Target, an Arm DNA-binding domain-containing protein from Bacteroidota: MMKSNQTLAILFWHRKSRVNKNGYAPIICRITIDGLEDEFWTAKKVHIDEWDIEDKRAVKGKDFKTVDSALDTIRVNLDAYFLVLRTQY

Starting antibody Fv: VH: QVQLEQSGAEVKKPGSSVKVSCKASGPNVTDDAISWVRQAPGQGLEWMGRIITNRELANYAQKFQGRVTFTADKSTATSYMELRSLKSEDTAVYYCARLDWDTDFESMDVWGLGTTVTVSS VL: DIVMTQSPLSLPVIPGEPASISCRSSQSVLNPFGFTQLDWYLQKPGQSPQLLIYLVSDRFSGVPDRFSGSGSGTDFTLTISRVEAEDVGVYYCLQGGFFSRYTFGGGTKLEIK

Folding the sequences together gives this model.
């Protein structure tokens, strides 16, 4: 039985304060469920010049399609997990 | 090069609270997360939870939910663990440890020396 | 919570010989981000724990290459190719699980014969 008032929001953001010597910084996943939030490392990095701040995605560069595909997969996995939780009673 | 300095040993009576501090120093001390781990005498390591210090987002192990509170003071780079309603079985060494994302994941790469908390009547 | 079971509990070894420590989880520890947070820590006598291996098999900086980690699914192994006297202590595995709900194994005490 679903709890109809639960919400899931997923946001990816680029932690540029932790740029490495090659110009890459980690991507952080922020999860919000019913106004409660937490943050998790995605184990993905992207070059600081290759992250679109407004679209919150990797753009351009050698690795951007691989990174964006990984983020899409993470989003799908999280959405599926949240759906299962909502269908449990 | 990061170092974690913990507050000194404490002797407490059952039913009271203890608050242990963990101050980060060294380069890049704007740490993102601090874990708290305890070890009772002769026993293994027990994870208590962690706090993402710049957002004060805490996640507690189920065993401690409701009894422990993590806080952080960004201006002093100090994190705190407060354990309430102490029992004799809470006698342990309490460690803080940094979760290092520089290695592309959350592992405890730097540990404090530990704070001994003794709960006795 | 995921239970991590280590074996053996005590491991006496002769210096120069290999050693192997097993860690088994009660369920898969692959997280929804697509990686397995499985770490190994060593606590030498009278010291704080120290990180040896992260992400199942990656050696932390400064850790000798005689330490290696392996495994998948629910079964994980720490291997020391040639044990040295300085390796004495208690070894713990840690799963960094789903949504940072970490659990330690019970520990394996490595001792020199």
């Amino acid at each position: 039985m679903m709890k109809s008032n639960q919400t899931l929001a997923i946001l990816f953001w680029h932690r540029k304060s932790r740029v490495n010597k090659n110009g890459y910084a980690p991507i952080i996943c922020r999860i919000t469920i019913d106004g409660l939030e937490d943050e998790f490392w995605t184990a993905k990095k992207v070059h600081i010049d290759e992250w679109d701040i407004e679209d919150k995605r990797a753009v351009k560069g050698k690795d951007f399609k691989t990174v964006d595909s990984a983020l899409d997969t993470i989003r799908v996995n999280l959405d599926a997990y949240f759906l299962v939780l909502r269908t449990q009673y | 090069q990061v170092q974690l300095e913990q507050s000194g040993a404490e002797v407490k009576k059952p039913g009271s609270s203890v608050k242990v501090s963990c101050k980060a120093s060294g380069p890049n001390v704007t740490d993102d997360a601090i874990s708290w781990v305890r070890q009772a005498p002769g026993q293994g390591l027990e994870w208590m939870g962690r706090i993402i210090t710049n957002r004060e987002l805490a996640n507690y192990a189920q065993k401690f939910q409701g009894r422990v509170t993590f806080t952080a003071d960004k201006s002093t780079a100090t994190s705190y663990m407060e354990l309430r309603s102490l029992k004799s079985e809470d006698t342990a060494v309490y460690y803080c440890a940094r979760l290092d994302w520089d290695t592309d994941f959350e592992s405890m790469d730097v540990w404090g020396l530990g704070t001994t908390v003794t709960v006795s009547s | 919570d995921i239970v991590m079971t280590q074996s053996p509990l005590s491991l006496p070894v002769i210096p120069g010989e290999p050693a192997s420590i097993s860690c088994r989880s009660s369920q898969s520890v692959l997280n929804p981000f697509g990686f397995t947070q499985l770490d190994w820590y060593l606590q030498k006598p009278g010291q704080s724990p120290q990180l040896l291996i992260y992400l199942v098999s990656d050696r932390f900086s400064g850790v000798p290459d005689r330490f290696s980690g392996s495994g998948s699914g629910t079964d994980f192994t720490l291997t020391i190719s040639r044990v040295e006297a300085e390796d004495v202590g208690v070894y713990y595995c840690l799963q960094g699980g789903f949504f940072s709900r970490y659990t330690f194994g019970g520990g394996t005490k490595l001792e020199i014969k």

The site has a charged side, with Arg15, Arg18, Glu37, Asp38, Glu39 and Lys45, faced by the VH loops. Beside it, the VL loops meet a hydrophobic patch formed by strand residues Ile31 and Phe40 and helix residues Ile74, Leu78 and Tyr81. Antibody residues are marked VH or VL and numbered sequentially along each chain; unmarked residues are the target's.

Nothing here was measured: all structures and binding effects are a model's predictions. Each round makes swaps in the parent, the best design so far.

Q: What does VH Thr103Arg + VH Asp104Ile + VH Glu106Leu + VL Pro32Phe do?

A: It brings a large predicted loss and is dropped. In the parent, VH Asp104 pairs with Lys45, VH Glu106 lies against Trp41, and VL Pro32 meets Asn77 and Leu78. The variant cannot be placed reliably, and no single swap can be blamed.

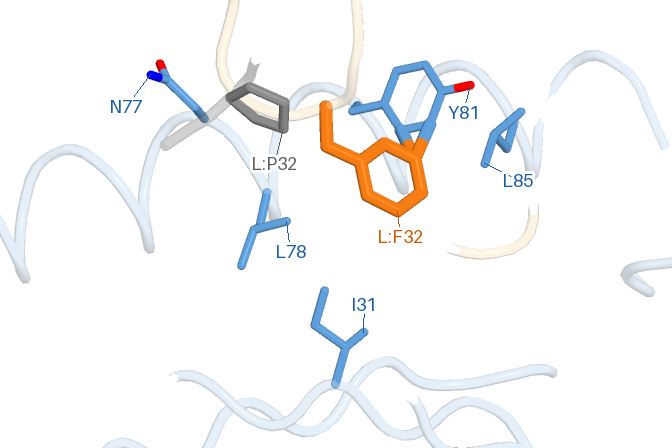
VL Pro32Phe near Asn77, Leu78 and Tyr81, with the old side chain gray, the new one orange and target residues blue. Each close-up shows one of several predicted models, with close polar atoms joined by dashes; the text follows the consensus of the predictions, so the two can differ.

Q: What about VH Thr103Val alone?

A: It is predicted to bind better and becomes the parent. Threonine at this CDR-H3 position has no steady contact, whereas valine nestles against Asn20, Tyr24, Ala25 and Lys45. Trading a hydroxyl for a methyl probably makes the side chain easier to bury. VH Asp31 also gains a salt bridge with Arg15.

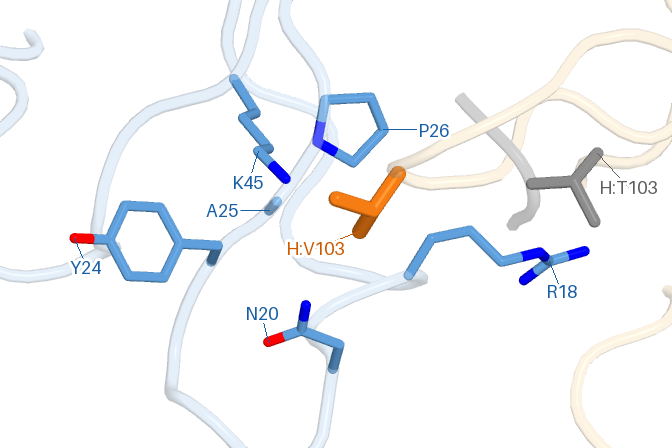
VH Thr103Val among Asn20, Tyr24, Ala25 and Lys45, with the old binder laid onto the new pose.

Q: How does VH Asp102Pro + VH Asp104Asn + VH Phe105Thr + VL Phe35Trp fare?

A: It is predicted to bind far worse, so the parent stays. No trustworthy pose emerges. Proline could disturb VH Asp102's backbone hydrogen bond to Trp41, asparagine cannot form a salt bridge with Lys45, and tryptophan may crowd VL Phe35's place against Trp41, Thr42 and Ala43.

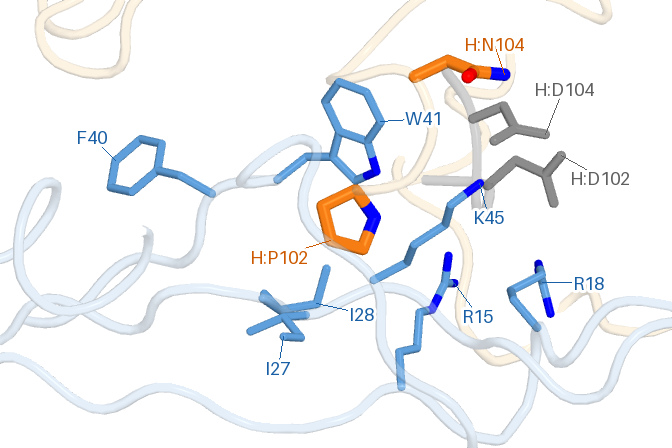
VH Asp102Pro + VH Asp104Asn near Trp41 and Lys45, overlaid on the parent's pose.

Q: What follows from VL Pro32Lys?

A: A large predicted loss, and the swap is discarded. This CDR-L1 proline rests on Leu78 and Tyr81 and makes a backbone hydrogen bond to Asn77. With lysine the pose is uncertain, suggesting that a compact ring suits this helix face and may hold the loop in shape.

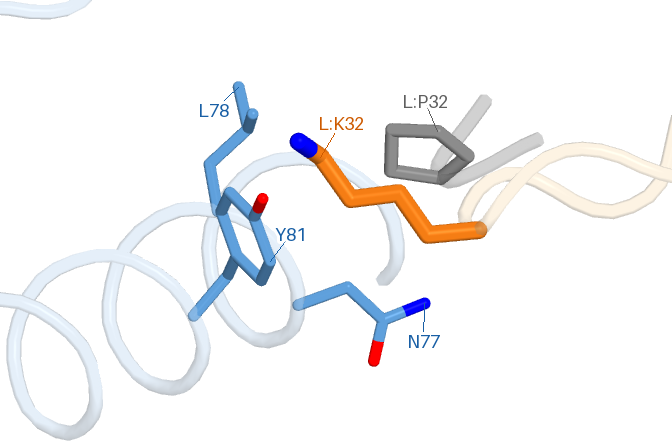
VL Pro32Lys beside Asn77, Leu78 and Tyr81.

Q: And VL Phe98Pro?

A: Predicted binding is about unchanged, and the parent stays. The CDR-L3 phenylalanine leans on Tyr81, which proline only grazes, so that aromatic contact appears dispensable.

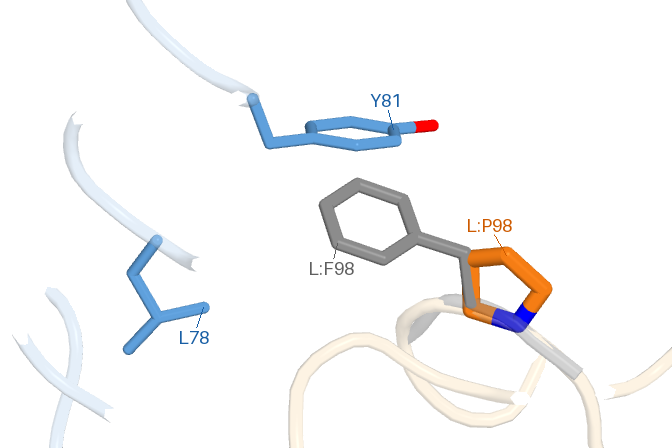
VL Phe98Pro beside Leu78 and Tyr81.

Q: What comes of VH Thr53Ile + VH Asp100Ile + VH Phe105Gly?

A: The prediction stays roughly level, so the set is not kept. VH 100 trades salt bridges with Arg15 and Arg18 for packing on Arg18, and VH Asp31 loses its bridges to both. VH 53 still has no steady contact, and VH 105 still skims Trp41. Those charge pairs may be worth little, or another swap may offset their loss.

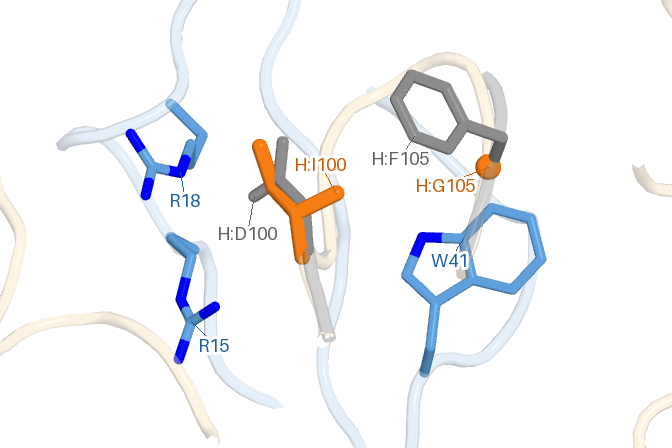
VH Asp100Ile + VH Phe105Gly with Arg15, Arg18 and Trp41.

Q: What happens with VH Phe105Leu?

A: It is predicted to bind worse and is dropped. Both side chains merely brush Trp41, so their own contacts do not explain it. VH Trp101 and VH Asp102 lose backbone hydrogen bonds to Arg15 and Trp41, respectively, hinting at a shift in CDR-H3.

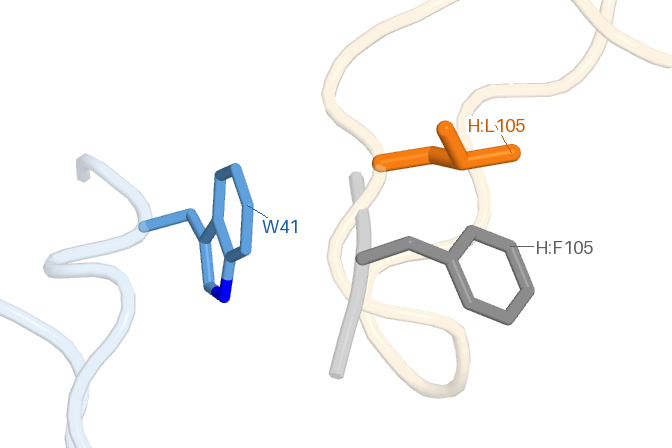
VH Phe105Leu next to Trp41.

Q: How does VL Pro32Arg compare with the parent?

A: It is predicted to bind much worse and is set aside. As with lysine, no dependable pose replaces proline's fit against Asn77, Leu78 and Tyr81. A long, charged side chain seems ill suited to this largely hydrophobic spot.

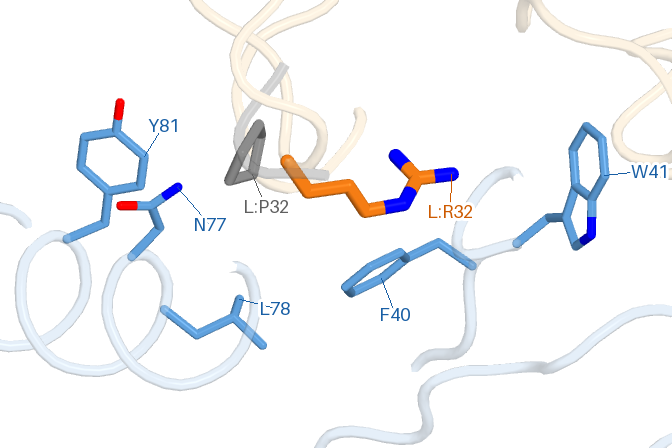
VL Pro32Arg with Asn77, Leu78 and Tyr81.

Q: What does VH Leu57Asn + VL Leu30Gln + VL Gln37Asn + VL Leu55His give?

A: A large predicted loss, leaving the parent in place. Three leucines turn polar, including VH Leu57, which lies along Glu37 and Glu39, and VL Leu55, which touches Trp41. Lost packing is a plausible cause, but the variant's pose is too uncertain to tell.

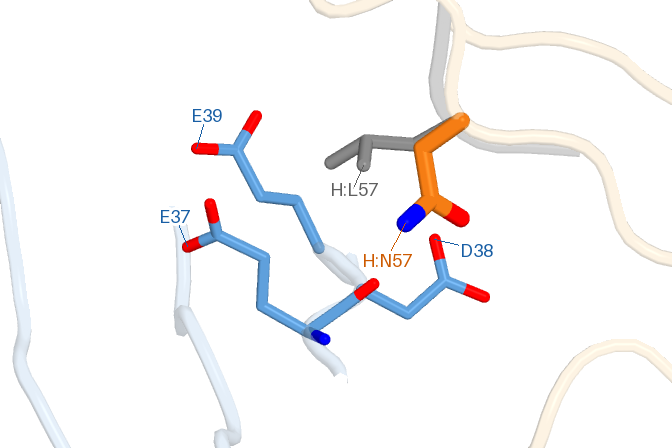
VH Leu57Asn by Glu37, Asp38 and Glu39, overlaid on the parent's pose.

Q: What about VH Asn54Tyr + VH Trp101Glu + VL Phe98Ile?

A: The set is predicted to bind worse and is not kept. VH Tyr54 reaches Trp13 and Arg15 and hydrogen-bonds to Glu39, while VL Ile98 touches Phe40 in place of Tyr81. VH Trp101 had covered Ile28, Glu39, Phe40 and Trp41, whereas glutamate meets only Arg18. VH Asp31 also loses its salt bridges. Together these losses may outweigh the new contacts.

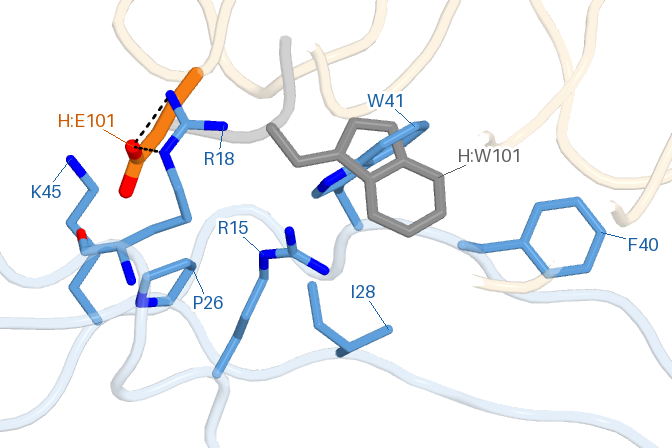
VH Trp101Glu amid Arg18, Ile28, Phe40 and Trp41.

Q: How does VH Asp100Arg + VH Asp102Ser + VH Asp104Arg + VL Phe35Met do?

A: The predicted loss is large, and the parent stands. CDR-H3 loses three acids, and arginines replace the partners of Arg15, Arg18 and Lys45. Repulsion is a likely contributor, though there is no reliable pose and VL Phe35's ring is removed too.

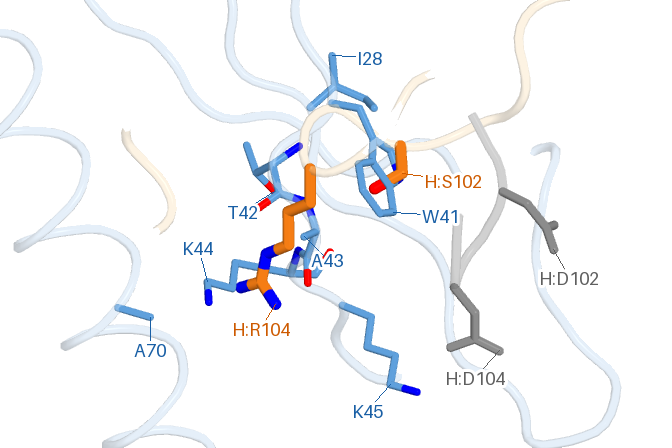
VH Asp102Ser + VH Asp104Arg near Trp41 and Lys45, overlaid on the parent's pose.

Q: What is the effect of VH Trp101Gln?

A: Predicted binding holds about steady, and the swap is not adopted. Glutamine keeps contact with Ile28 and Trp41 and hydrogen-bonds to Arg15, while VL Phe98 picks up Ile31 and Phe40. The large indole ring therefore seems replaceable.

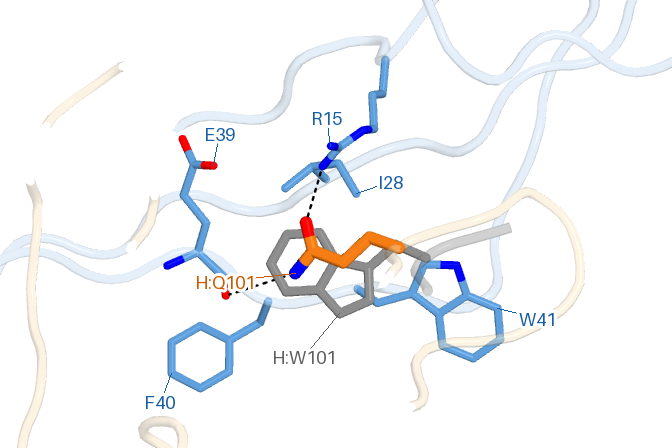
VH Trp101Gln with Arg15, Ile28 and Trp41.

Q: Where does VH Ile52Leu + VH Asn54Tyr + VH Phe105Gly + VL Phe35Tyr lead?

A: To a predicted gain, and all four swaps are carried forward. In CDR-H2, VH Leu52 keeps the packing on Glu39. VH Tyr54 lies against Trp13 and Arg15 and hydrogen-bonds to Glu39, where asparagine had no steady contact. VL Tyr35 retains phenylalanine's packing and adds a hydrogen bond to Trp41's backbone, while VH Gly105 only skims Trp41. The tyrosines, each pairing a ring with a hydroxyl, are plausible contributors, but neither is tested alone.

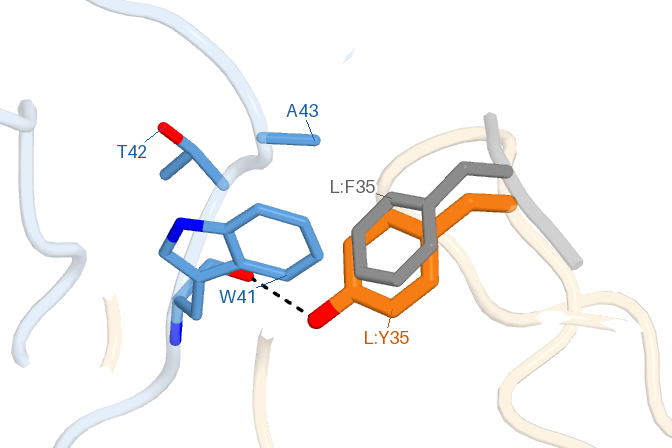
VL Phe35Tyr against Trp41, Thr42 and Ala43.

Q: What results from VH Thr30Met + VH Leu52Tyr + VL Pro32Lys + VL Leu55Ile?

A: It is predicted to bind far worse and is discarded. The original residues touch Arg18, Glu39, the Asn77 helix and Trp41, respectively; the variant has no convincing pose. VL Pro32Lys is the chief suspect, given its large predicted loss alone.

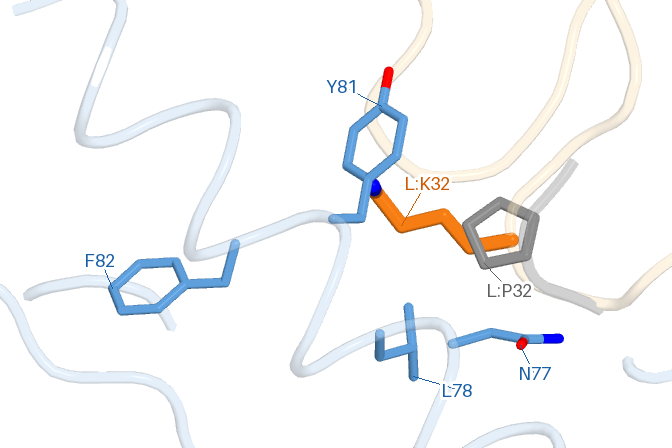
VL Pro32Lys near Asn77, Leu78 and Tyr81, overlaid on the parent's pose.

Q: How does VH Trp101Glu + VL Phe98Ile + VL Ser100Pro fare?

A: It is predicted to bind better and becomes the parent. The contacts do not readily explain why. VH Glu101 gives up tryptophan's broad packing and just brushes Arg18, VL Ile98 keeps Phe40 and Tyr81 but loses Ile31 and Leu78, and VL 100 has no steady contact either way. Elsewhere, VH Asp31 gains a hydrogen bond to Ser17 and VH Asp104 settles against Trp41. The first two swaps appeared in an earlier predicted loss, so the changed parent, or proline stiffening CDR-L3, may matter.

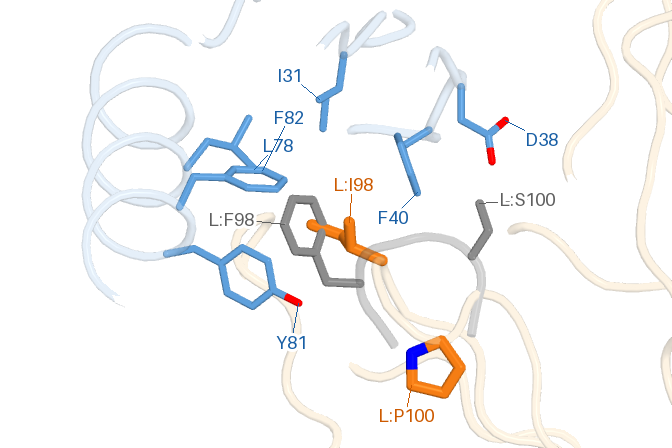
VL Phe98Ile + VL Ser100Pro near Phe40, Leu78 and Tyr81.

That design is the best overall, with a confidently modelled interface and a large predicted gain over the start. It carries VH Ile52Leu + VH Asn54Tyr + VH Trp101Glu + VH Thr103Val + VH Phe105Gly + VL Phe35Tyr + VL Phe98Ile + VL Ser100Pro.

Final sequence: VH: QVQLEQSGAEVKKPGSSVKVSCKASGPNVTDDAISWVRQAPGQGLEWMGRILTYRELANYAQKFQGRVTFTADKSTATSYMELRSLKSEDTAVYYCARLDEDVDGESMDVWGLGTTVTVSS VL: DIVMTQSPLSLPVIPGEPASISCRSSQSVLNPFGYTQLDWYLQKPGQSPQLLIYLVSDRFSGVPDRFSGSGSGTDFTLTISRVEAEDVGVYYCLQGGIFPRYTFGGGTKLEIK

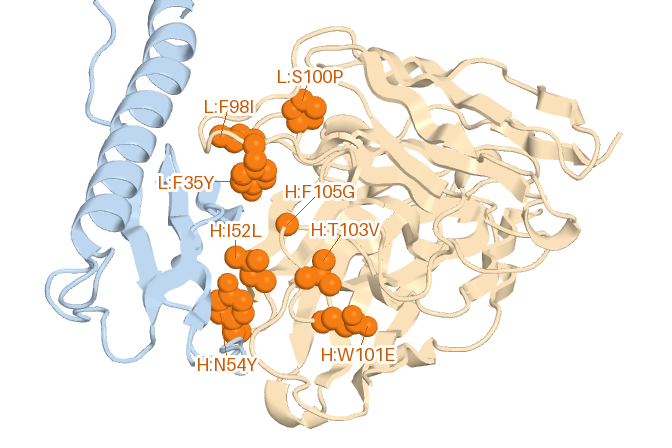
The final complex, with the target pale blue, the binder pale orange and changed side chains as orange spheres.

On the hydrophobic patch, the predictions favor proline at VL 32 against the helix, with nonpolar side chains at VL 33, 98 and 99 covering Phe40, Ile74, Leu78, Tyr81 and Phe82. Along the strand, the best design uses tyrosines at VH 54 and VL 35 to both pack and hydrogen-bond, and leucines at VH 52, VH 57 and VL 55. Valine is favored over threonine at VH 103, although its packing is not evident in the final pose.

Charges in the best design are mostly complementary: VH Asp32 and VH Asp104 face Arg18 and Lys45, while VH Arg50, VH Arg55 and VL Arg101 meet Glu37 and Asp38. Large aromatics appear optional at VH 101 and VL 98. The predictions argue against lysine or arginine at VL 32 and leucine at VH 105. Less certainly, since those swaps came in groups, they disfavor removing VH Asp104, making CDR-H3 more positive or turning the contacting leucines polar.